# Reading a minibinder's interface with a sulfur carrier protein

The target is the molybdopterin synthase sulfur carrier subunit from Candidatus Lokiarchaeota: MLKDFNVINIKTSFLSLLADIVGKEEISLSFDSPLTIREILVLLSSMIGRNFEENIFSSMGTLNKYIILGINGKDIRRFDGLDSIIKDGDEISFLPAIAGG

The starting design is a 90-residue helical minibinder: SRSEEEKEKIKELFKKIVKEAEKAPDPKMKELVKDGEKLIASIDGLELTEAAFKVAKHIKKVKKYLRKNPQYNTPELKKLFKEFDILILQ

The two are predicted to dock like this:
Amino acid sequence: MLKDFNVINIKTSFLSLLADIVGKEEISLSFDSPLTIREILVLLSSMIGRNFEENIFSSMGTLNKYIILGINGKDIRRFDGLDSIIKDGDEISFLPAIAGG
Amino acid sequence: SRSEEEKEKIKELFKKIVKEAEKAPDPKMKELVKDGEKLIASIDGLELTEAAFKVAKHIKKVKKYLRKNPQYNTPELKKLFKEFDILILQ
């Protein structure tokens, strides 16, 4: 039996009060190829539903300015933002903004 | 600066959490405390957002363990966790 070497496994975490607001503390995701943060947000929307969508996205469908996204503890603004590529073993974290965003 | 003030508040609150957790006579809690002390030592070299991510992530680990081991989740720890959630929202 062959191992599935092409599967990318990541963890997404909702930190601080976001876990209560969203209704989830963490979700593991698996996919066959590298995805962007933007694509992962679409997957999370489909898995979680309205609690995620209403709190993570603005009324204009963009990322809520009061949500900070991190890859392995570093703000995605240090990389390519929502176009940042996620690799096997990465951890994506959602945190409410401390200093207004 | 405002960012440094907020980072100091995060550091000081996290110190209180780690000190309260240290009271638990449990090897896993002691490991979490040691990791927390290392994080505390690194906070001055982090920007506010990175410090907040790392501290929030560590608190999540501690809370996850405490759910499975509620005998170590003291009233003071519960109070401090709530204070952290409030601090992050400022």

The site centers on the target's sheet, where L15, I68, G70, S93 and L95 form a largely nonpolar patch beside the loop residue G73. Charged target residues ring it, including D75 and R78, E91, and E25 and E26. The target's tail, P96 to G101, extends the site. The binder lays helix 3 across the patch, while helix 4 meets target S16, L17 and the tail.

None of these binders has been made or tested, so every structure and outcome here is computed. Each mutant is compared with the working design, the best variant up to that point.

## Helix 1 and the target's tail

Binder I10, in helix 1, only grazes target I98. True or false: does I10W weaken binding?

Prediction: false, binding barely shifts. The tryptophan finds no lasting contact, so its extra surface seems to go unused. Elsewhere, binder K60 gains a hydrogen bond to target S13, with no evident benefit. The starting design stays.

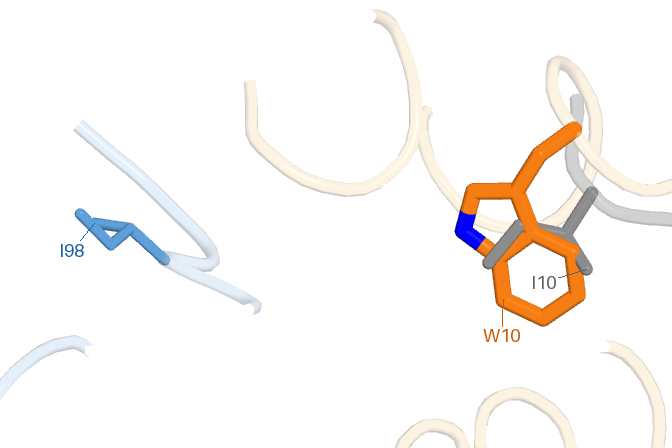
I10W near target I98, with the old side chain in gray, the new one in orange and target residues in blue. Throughout, dashed lines are the polar contacts of just the one model drawn; the discussion ignores those that don't recur across predictions.

## Helix 3 across the sheet

Binder F53 lies against target L15, I68, G70, G73, S93 and L95. One turn along, K57 forms a salt bridge with target E91. Does binding rise after F53Q and K57H together?

Prediction: no, it falls sharply. The mutant has no reliable placement on the target, so there are no new contacts to read. A polar glutamine on the nonpolar patch is a plausible cause, but its effect cannot be separated from the histidine's.

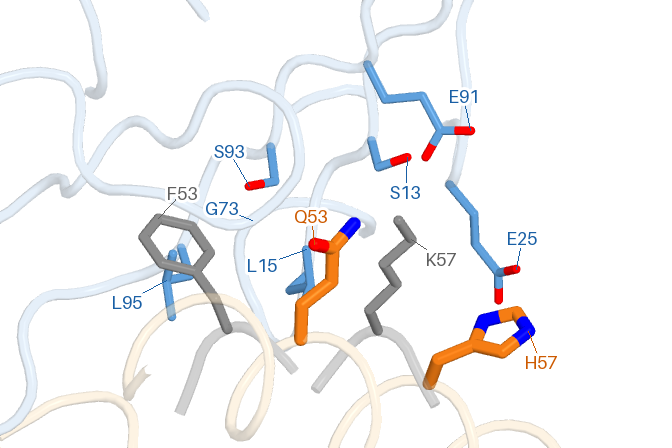
F53Q and K57H, with target residues including L15, G73, E91 and L95.

Near the start of helix 3, binder L48 rests on target I98, and A52 brushes target L95 and I98. True or false: would a mutant with L48E and A52G outperform the working design?

Prediction: false, it would do far worse. No convincing bound arrangement emerges. Glutamate puts a charge at a nonpolar contact and glycine tends to loosen helices, so either or both could be responsible.

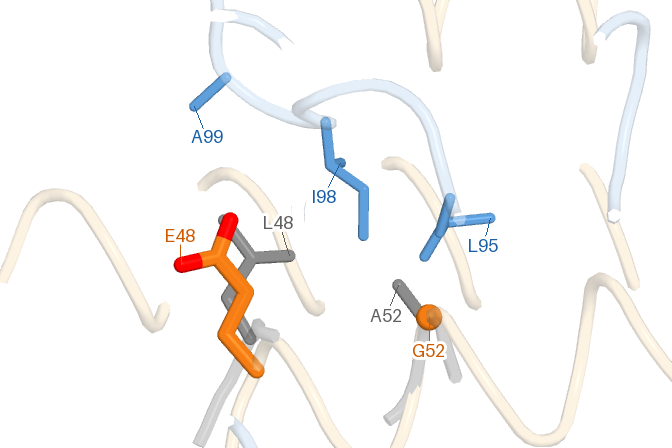
L48E and A52G beside target L95, I98 and A99.

Binder K57 both leans on target E91 and pairs with its charge. Were the binder to carry K57M, how would it fare?

Prediction: likely better than the working design. Methionine gives up the salt bridge but still touches E91, and adds target L15, N72 and G73. A flexible, uncharged chain probably covers this edge of the patch better than lysine does. The gain comes even though binder K60 now sits near the like charge of target K11. K57M is carried forward.

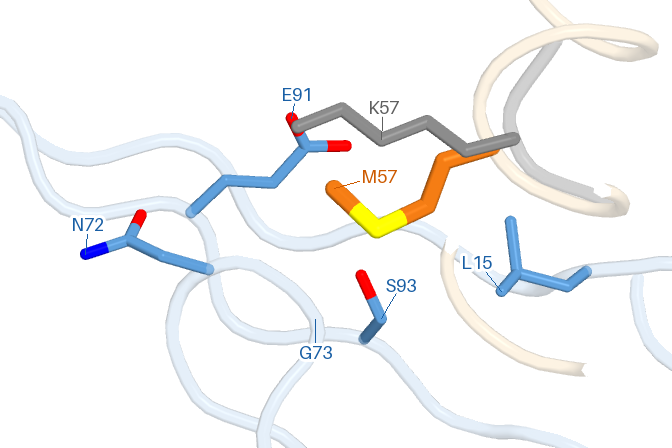
K57M among target L15, N72, G73, E91 and S93.

Binder F53 now touches target L69 as well as its earlier partners. True or false: does F53Y make this a weaker binder?

Prediction: true, it becomes much weaker, and the complex can no longer be modelled with confidence. Tyrosine adds only a hydroxyl. The likely trouble is that the ring already lies close to the target around G70, leaving little room for a polar group that needs a hydrogen-bond partner.

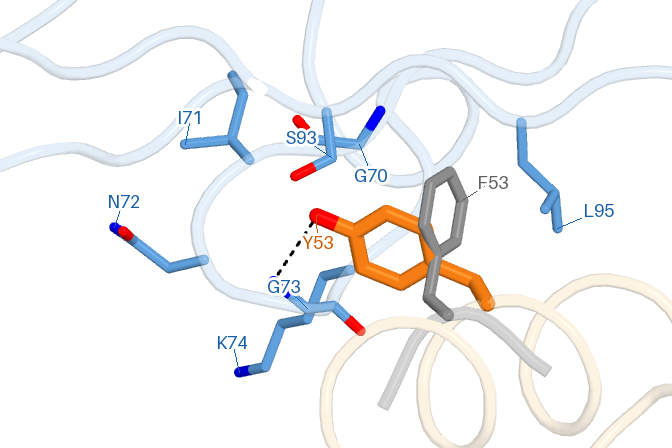
F53Y, with target residues including G70, N72, G73 and S93.

The same F53 ring spans the patch, from target L15 and S93 to I68, G70 and L95. Does binding rise after F53L?

Prediction: yes, by a wide margin. Leucine touches only target I68, G70 and L95, but its neighbors adjust. Binder T49 trades packing against target D75 for a hydrogen bond, E50 bonds to the D75 backbone, and K54 reaches target G73. Binder L48 loses target I98, and M57 loses target N72. The smaller side chain may let helix 3 settle against the target's loop while still covering the patch. F53L joins the working design.

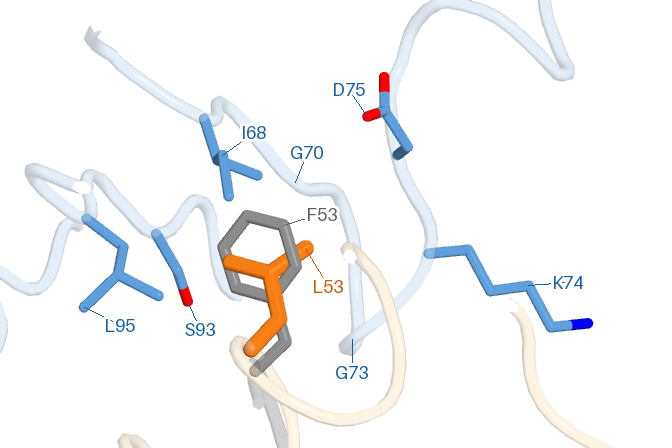
F53L, with target residues including I68, G70, D75 and L95.

Binder L53 now sits on target I68, G70 and L95, with K54 against target G73. True or false: would L53V with K54A outperform the working design?

Prediction: false, it would fall far short. Valine touches target I68, G73 and L95 but misses G70, and alanine makes no stable contact. Binder E50 loses its bond to the D75 backbone, and M57 leaves G73. Short, beta-branched valine may fit both patch and helix poorly, though the alanine could share the blame.

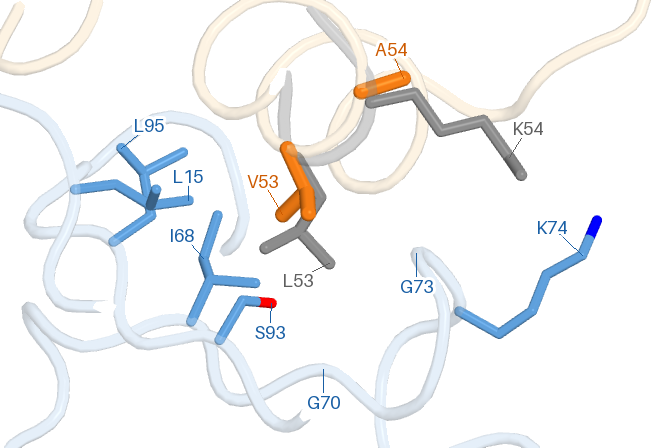
L53V and K54A, with target residues including I68, G70, G73 and L95.

## The R78 edge and the tail

Binder E6, in helix 1, currently has no lasting target contact. Binder E50 lies against target K74, bonds to the D75 backbone and forms a salt bridge with R78. Were the binder to carry E6K and E50D, how would it fare?

Prediction: likely better. K6 hydrogen-bonds to the backbone of target I98, while D50 keeps the D75 bond and the R78 bridge. Binder E47, T49 and L53 gain packing against target R78, D75 and K74, respectively. The shorter acid may draw the helix closer, and the lysine may steady the tail. Neither mutation is tested alone, and both are carried forward.

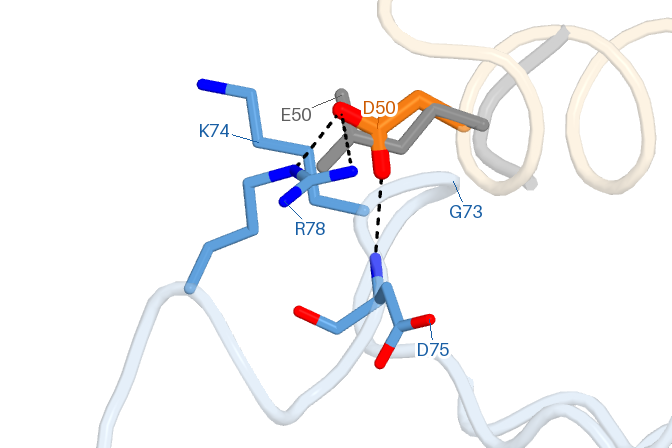
E50D beside target G73, K74, D75 and R78.

In helix 4, binder I88 contacts target L95 and A97, and its backbone hydrogen-bonds to that of target I98. True or false: does I88Q weaken binding?

Prediction: false, binding hardly moves. Glutamine keeps A97 and the backbone bond but lets go of L95, and binder L89 slips off A97. A bond between backbones needs no particular side chain, which may explain the tolerance. I88 stays.

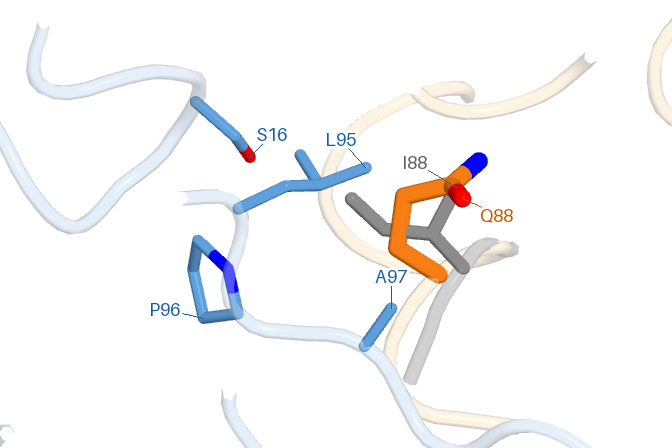
I88Q near target S16, L95, P96 and A97.

## The flanks of helix 3

Binder K54 touches the target only at G73. Does binding rise after K54I?

Prediction: no, it stays flat. Isoleucine makes the same contact with G73, which suggests that the lysine's charge matters little here. The working design keeps K54.

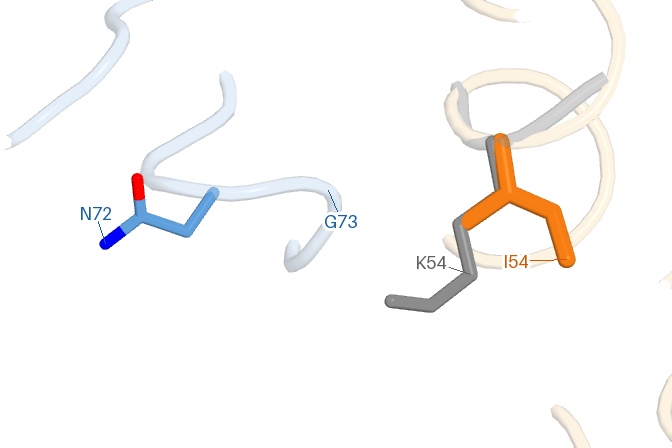
K54I next to target N72 and G73.

Binder K60 lies along target S13, L15 and E25, pairs with E26, and sits near the positive K11. True or false: would K60H outperform the working design?

Prediction: false, the two would tie. Histidine contacts L15 and E25 and hydrogen-bonds to the E25 backbone, while binder R67 gains packing against E25. Losing the salt bridge may be offset by the new bond and by relief from K11. K60 remains.

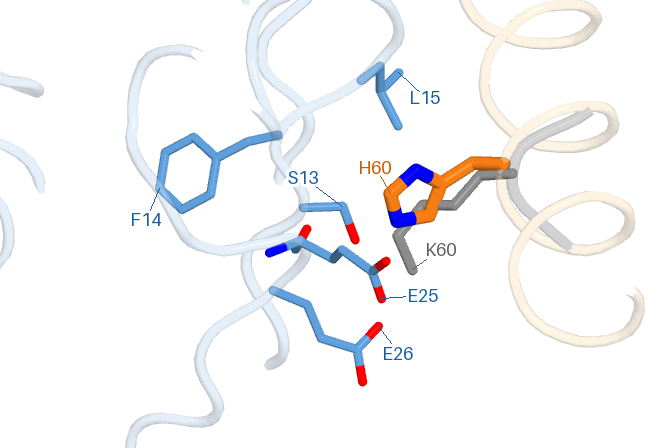
K60H with target S13, F14, L15, E25 and E26.

Binder L48 now rests against A99 in the target's tail. Were the binder to carry L48V, how would it fare?

Prediction: likely on par with the working design. The shorter valine scarcely reaches A99, so that contact appears to contribute little. L48 is retained.

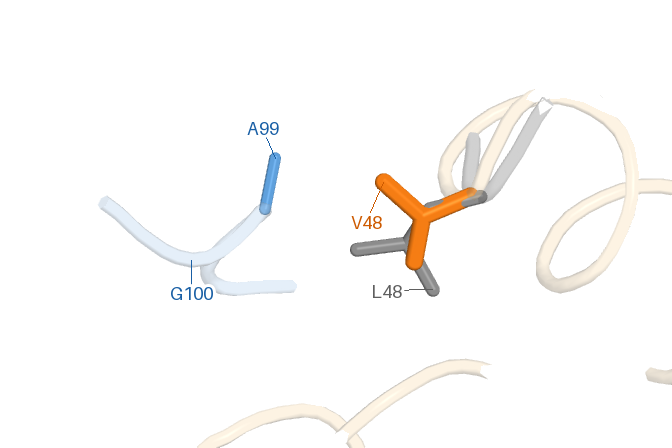
L48V beside target A99 and G100.

Binder E47, in the loop before helix 3, leans on target R78. True or false: does E47L make this a weaker binder?

Prediction: false, little changes. Leucine only skims R78. Binder M57 also loses target S93, and binder K64 loses a salt bridge with target E26. These outlying contacts seem dispensable, but the mutation gains nothing and E47 stays.

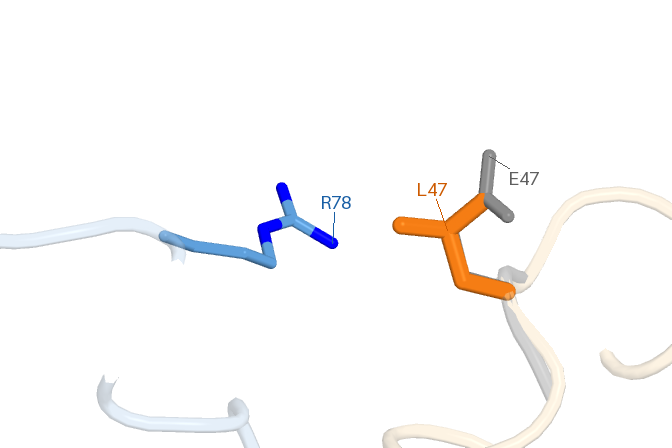
E47L next to target R78.

## Helix 3 beside L95 and G73

Binder A52 makes only glancing contact with target L95. Does binding rise after A52F?

Prediction: no, it holds level. The ring reaches target I68 and A97, while binder D50 loses packing against target R78 and M57 loses target S93. There appears to be room for bulk, but gains and losses may cancel. A52 is kept.

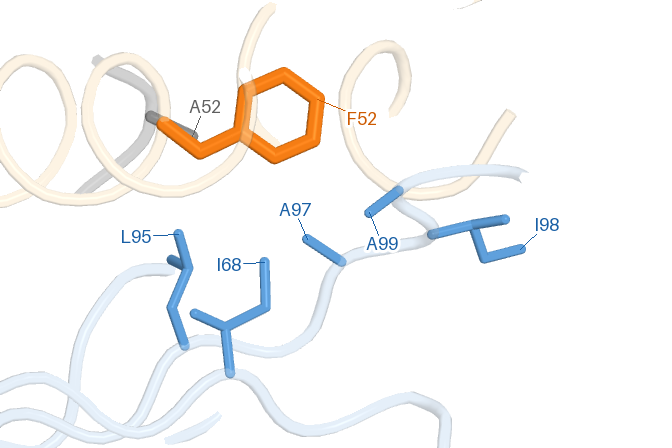
A52F among target I68, L95, A97, I98 and A99.

Binder A56 tucks its methyl group against target L15 and L95. True or false: would A56G outperform the working design?

Prediction: false, they would be about even. Glycine keeps only a faint touch on L15, and binder L53 loses L95. The contacts do not explain why thinner packing costs so little. A56 remains.

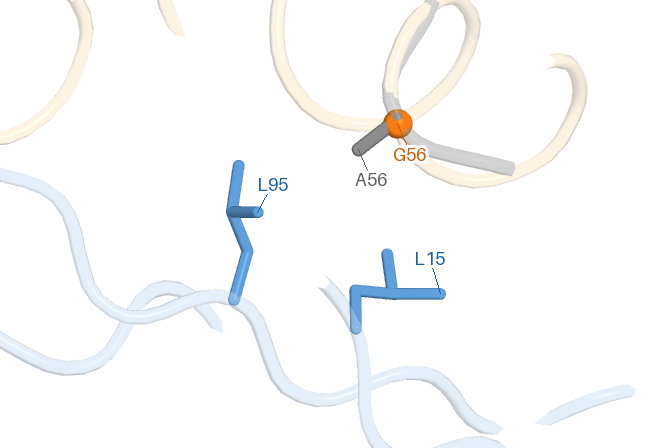
A56G facing target L15 and L95.

Binder K54 meets target G73 from within helix 3. Were the binder to carry K54P, how would it fare?

Prediction: likely worse. Proline hardly reaches G73, binder E47 loses target R78, and binder L89 loses target A97. Since isoleucine is tolerated here, the probable cause lies in the backbone: proline lacks the amide hydrogen a helix relies on, and may bend this one right beside L53.

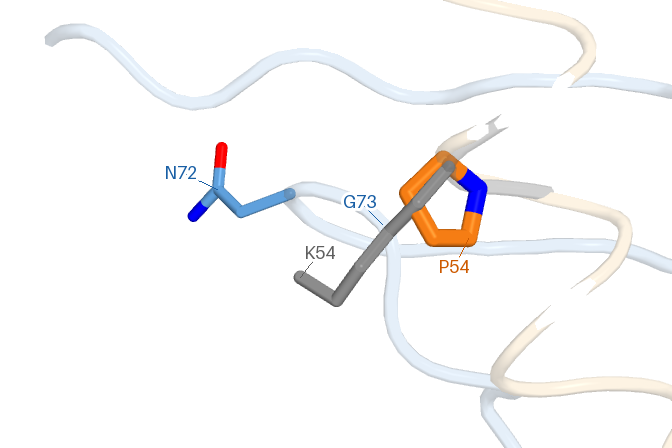
K54P next to target N72 and G73.

## Helix 4 along the tail

Binder I88 still lies on target L95 and A97, with its backbone bonded to target I98. True or false: does I88M weaken binding?

Prediction: false, binding is much the same. Methionine preserves all these contacts, although binder L89 loses A97. Together with the glutamine mutant, this points to a permissive position. I88 is kept.

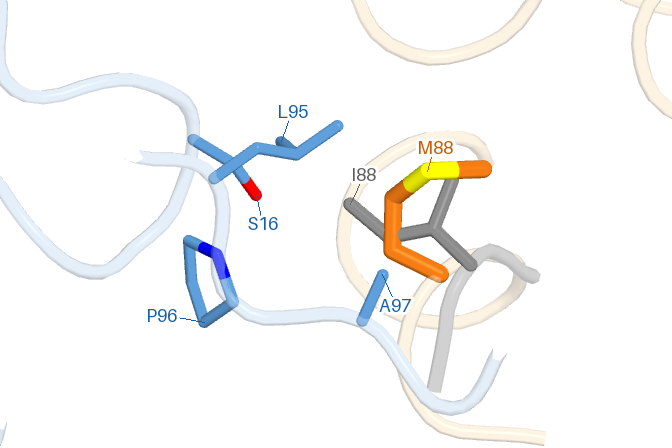
I88M near target S16, L95, P96 and A97.

## The central patch and the D75 loop

Binder L53 now nestles against target I68, G70, G73, K74, D75 and L95. Does binding rise after L53F, which restores the starting residue in this newer setting?

Prediction: no, it falls steeply. The ring adds target L15, L69 and S93 but loses K74. Binder K6 loses its bond to target I98, and E47 leaves target R78. Binder L48 shifts from target A99 to I98, while K60 and I88 gain packing against target E26 and P96, respectively. The larger ring probably forces a less favorable seating of the binder, despite touching more of the sheet.

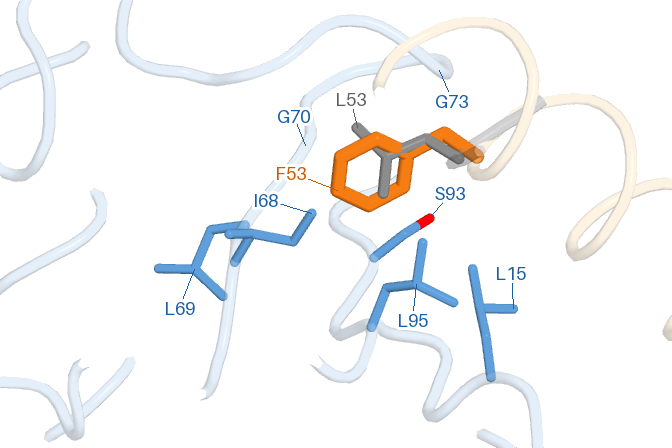
L53F, with target residues including L15, I68, G70, S93 and L95.

Binder D50 accepts a hydrogen bond from the backbone of target D75 and forms a salt bridge with target R78. True or false: would D50K outperform the working design?

Prediction: false, it would underperform badly. Lysine loses both interactions and merely brushes target G73. Binder T49 loses its hydrogen bond to D75, and L53 comes away from target G70 and K74. A lysine side chain cannot accept that backbone bond and should repel R78, which likely lifts this end of the helix.

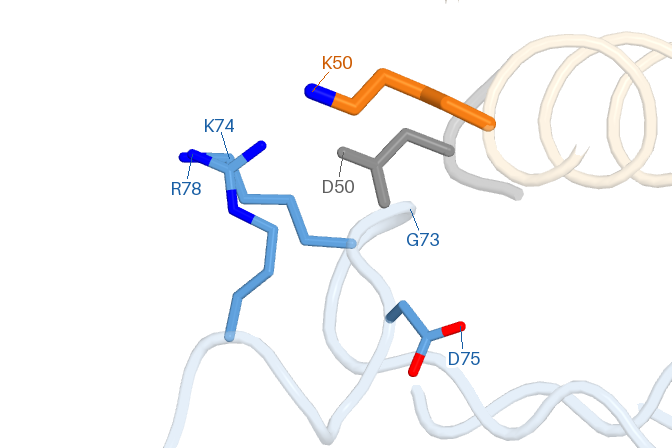
D50K beside target G73, K74, D75 and R78.

## The whole interface

The best design carries E6K, E50D, F53L and K57M. It is predicted to bind far better than the start, and its interface is modelled with confidence.

Its sequence is: SRSEEKKEKIKELFKKIVKEAEKAPDPKMKELVKDGEKLIASIDGLELTDAALKVAMHIKKVKKYLRKNPQYNTPELKKLFKEFDILILQ

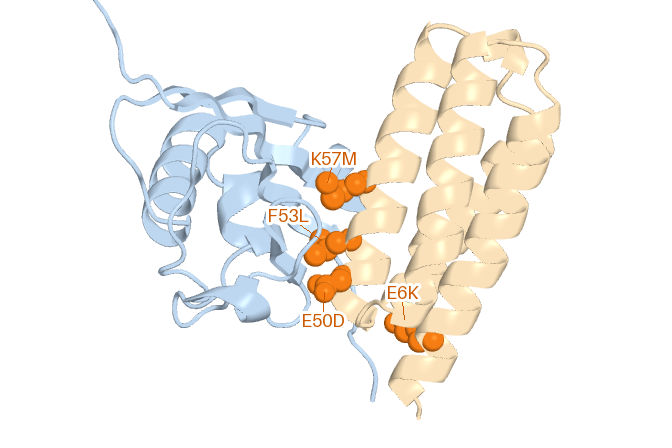
The final complex, with the target in pale blue, the binder in pale orange and the side chains changed by E6K, E50D, F53L and K57M as orange spheres.

The predictions favor an interface carried by binder positions 50, 53 and 57, along one face of helix 3. Position 53 does best with leucine, a medium nonpolar side chain over target I68, G70 and L95. Position 50 favors an acid that can engage both target R78 and the D75 backbone, with aspartate coming out ahead when accompanied by K6. At 57, methionine's packing is preferred to lysine's salt bridge.

Around that core, single mutations at binder positions 10, 47, 48, 52, 56, 60 and 88 leave predicted binding about level, as does isoleucine at 54. Extra contacts there do not necessarily help.

The predictions argue against aromatic rings at 53, a positive charge at 50 and proline at 54. They also disfavor F53Q with K57H, L48E with A52G, and L53V with K54A, each judged only as a pair. What this target appears to reward is an unbroken helix seated close against its sheet, with a modest nonpolar side chain at the center and an acid facing R78.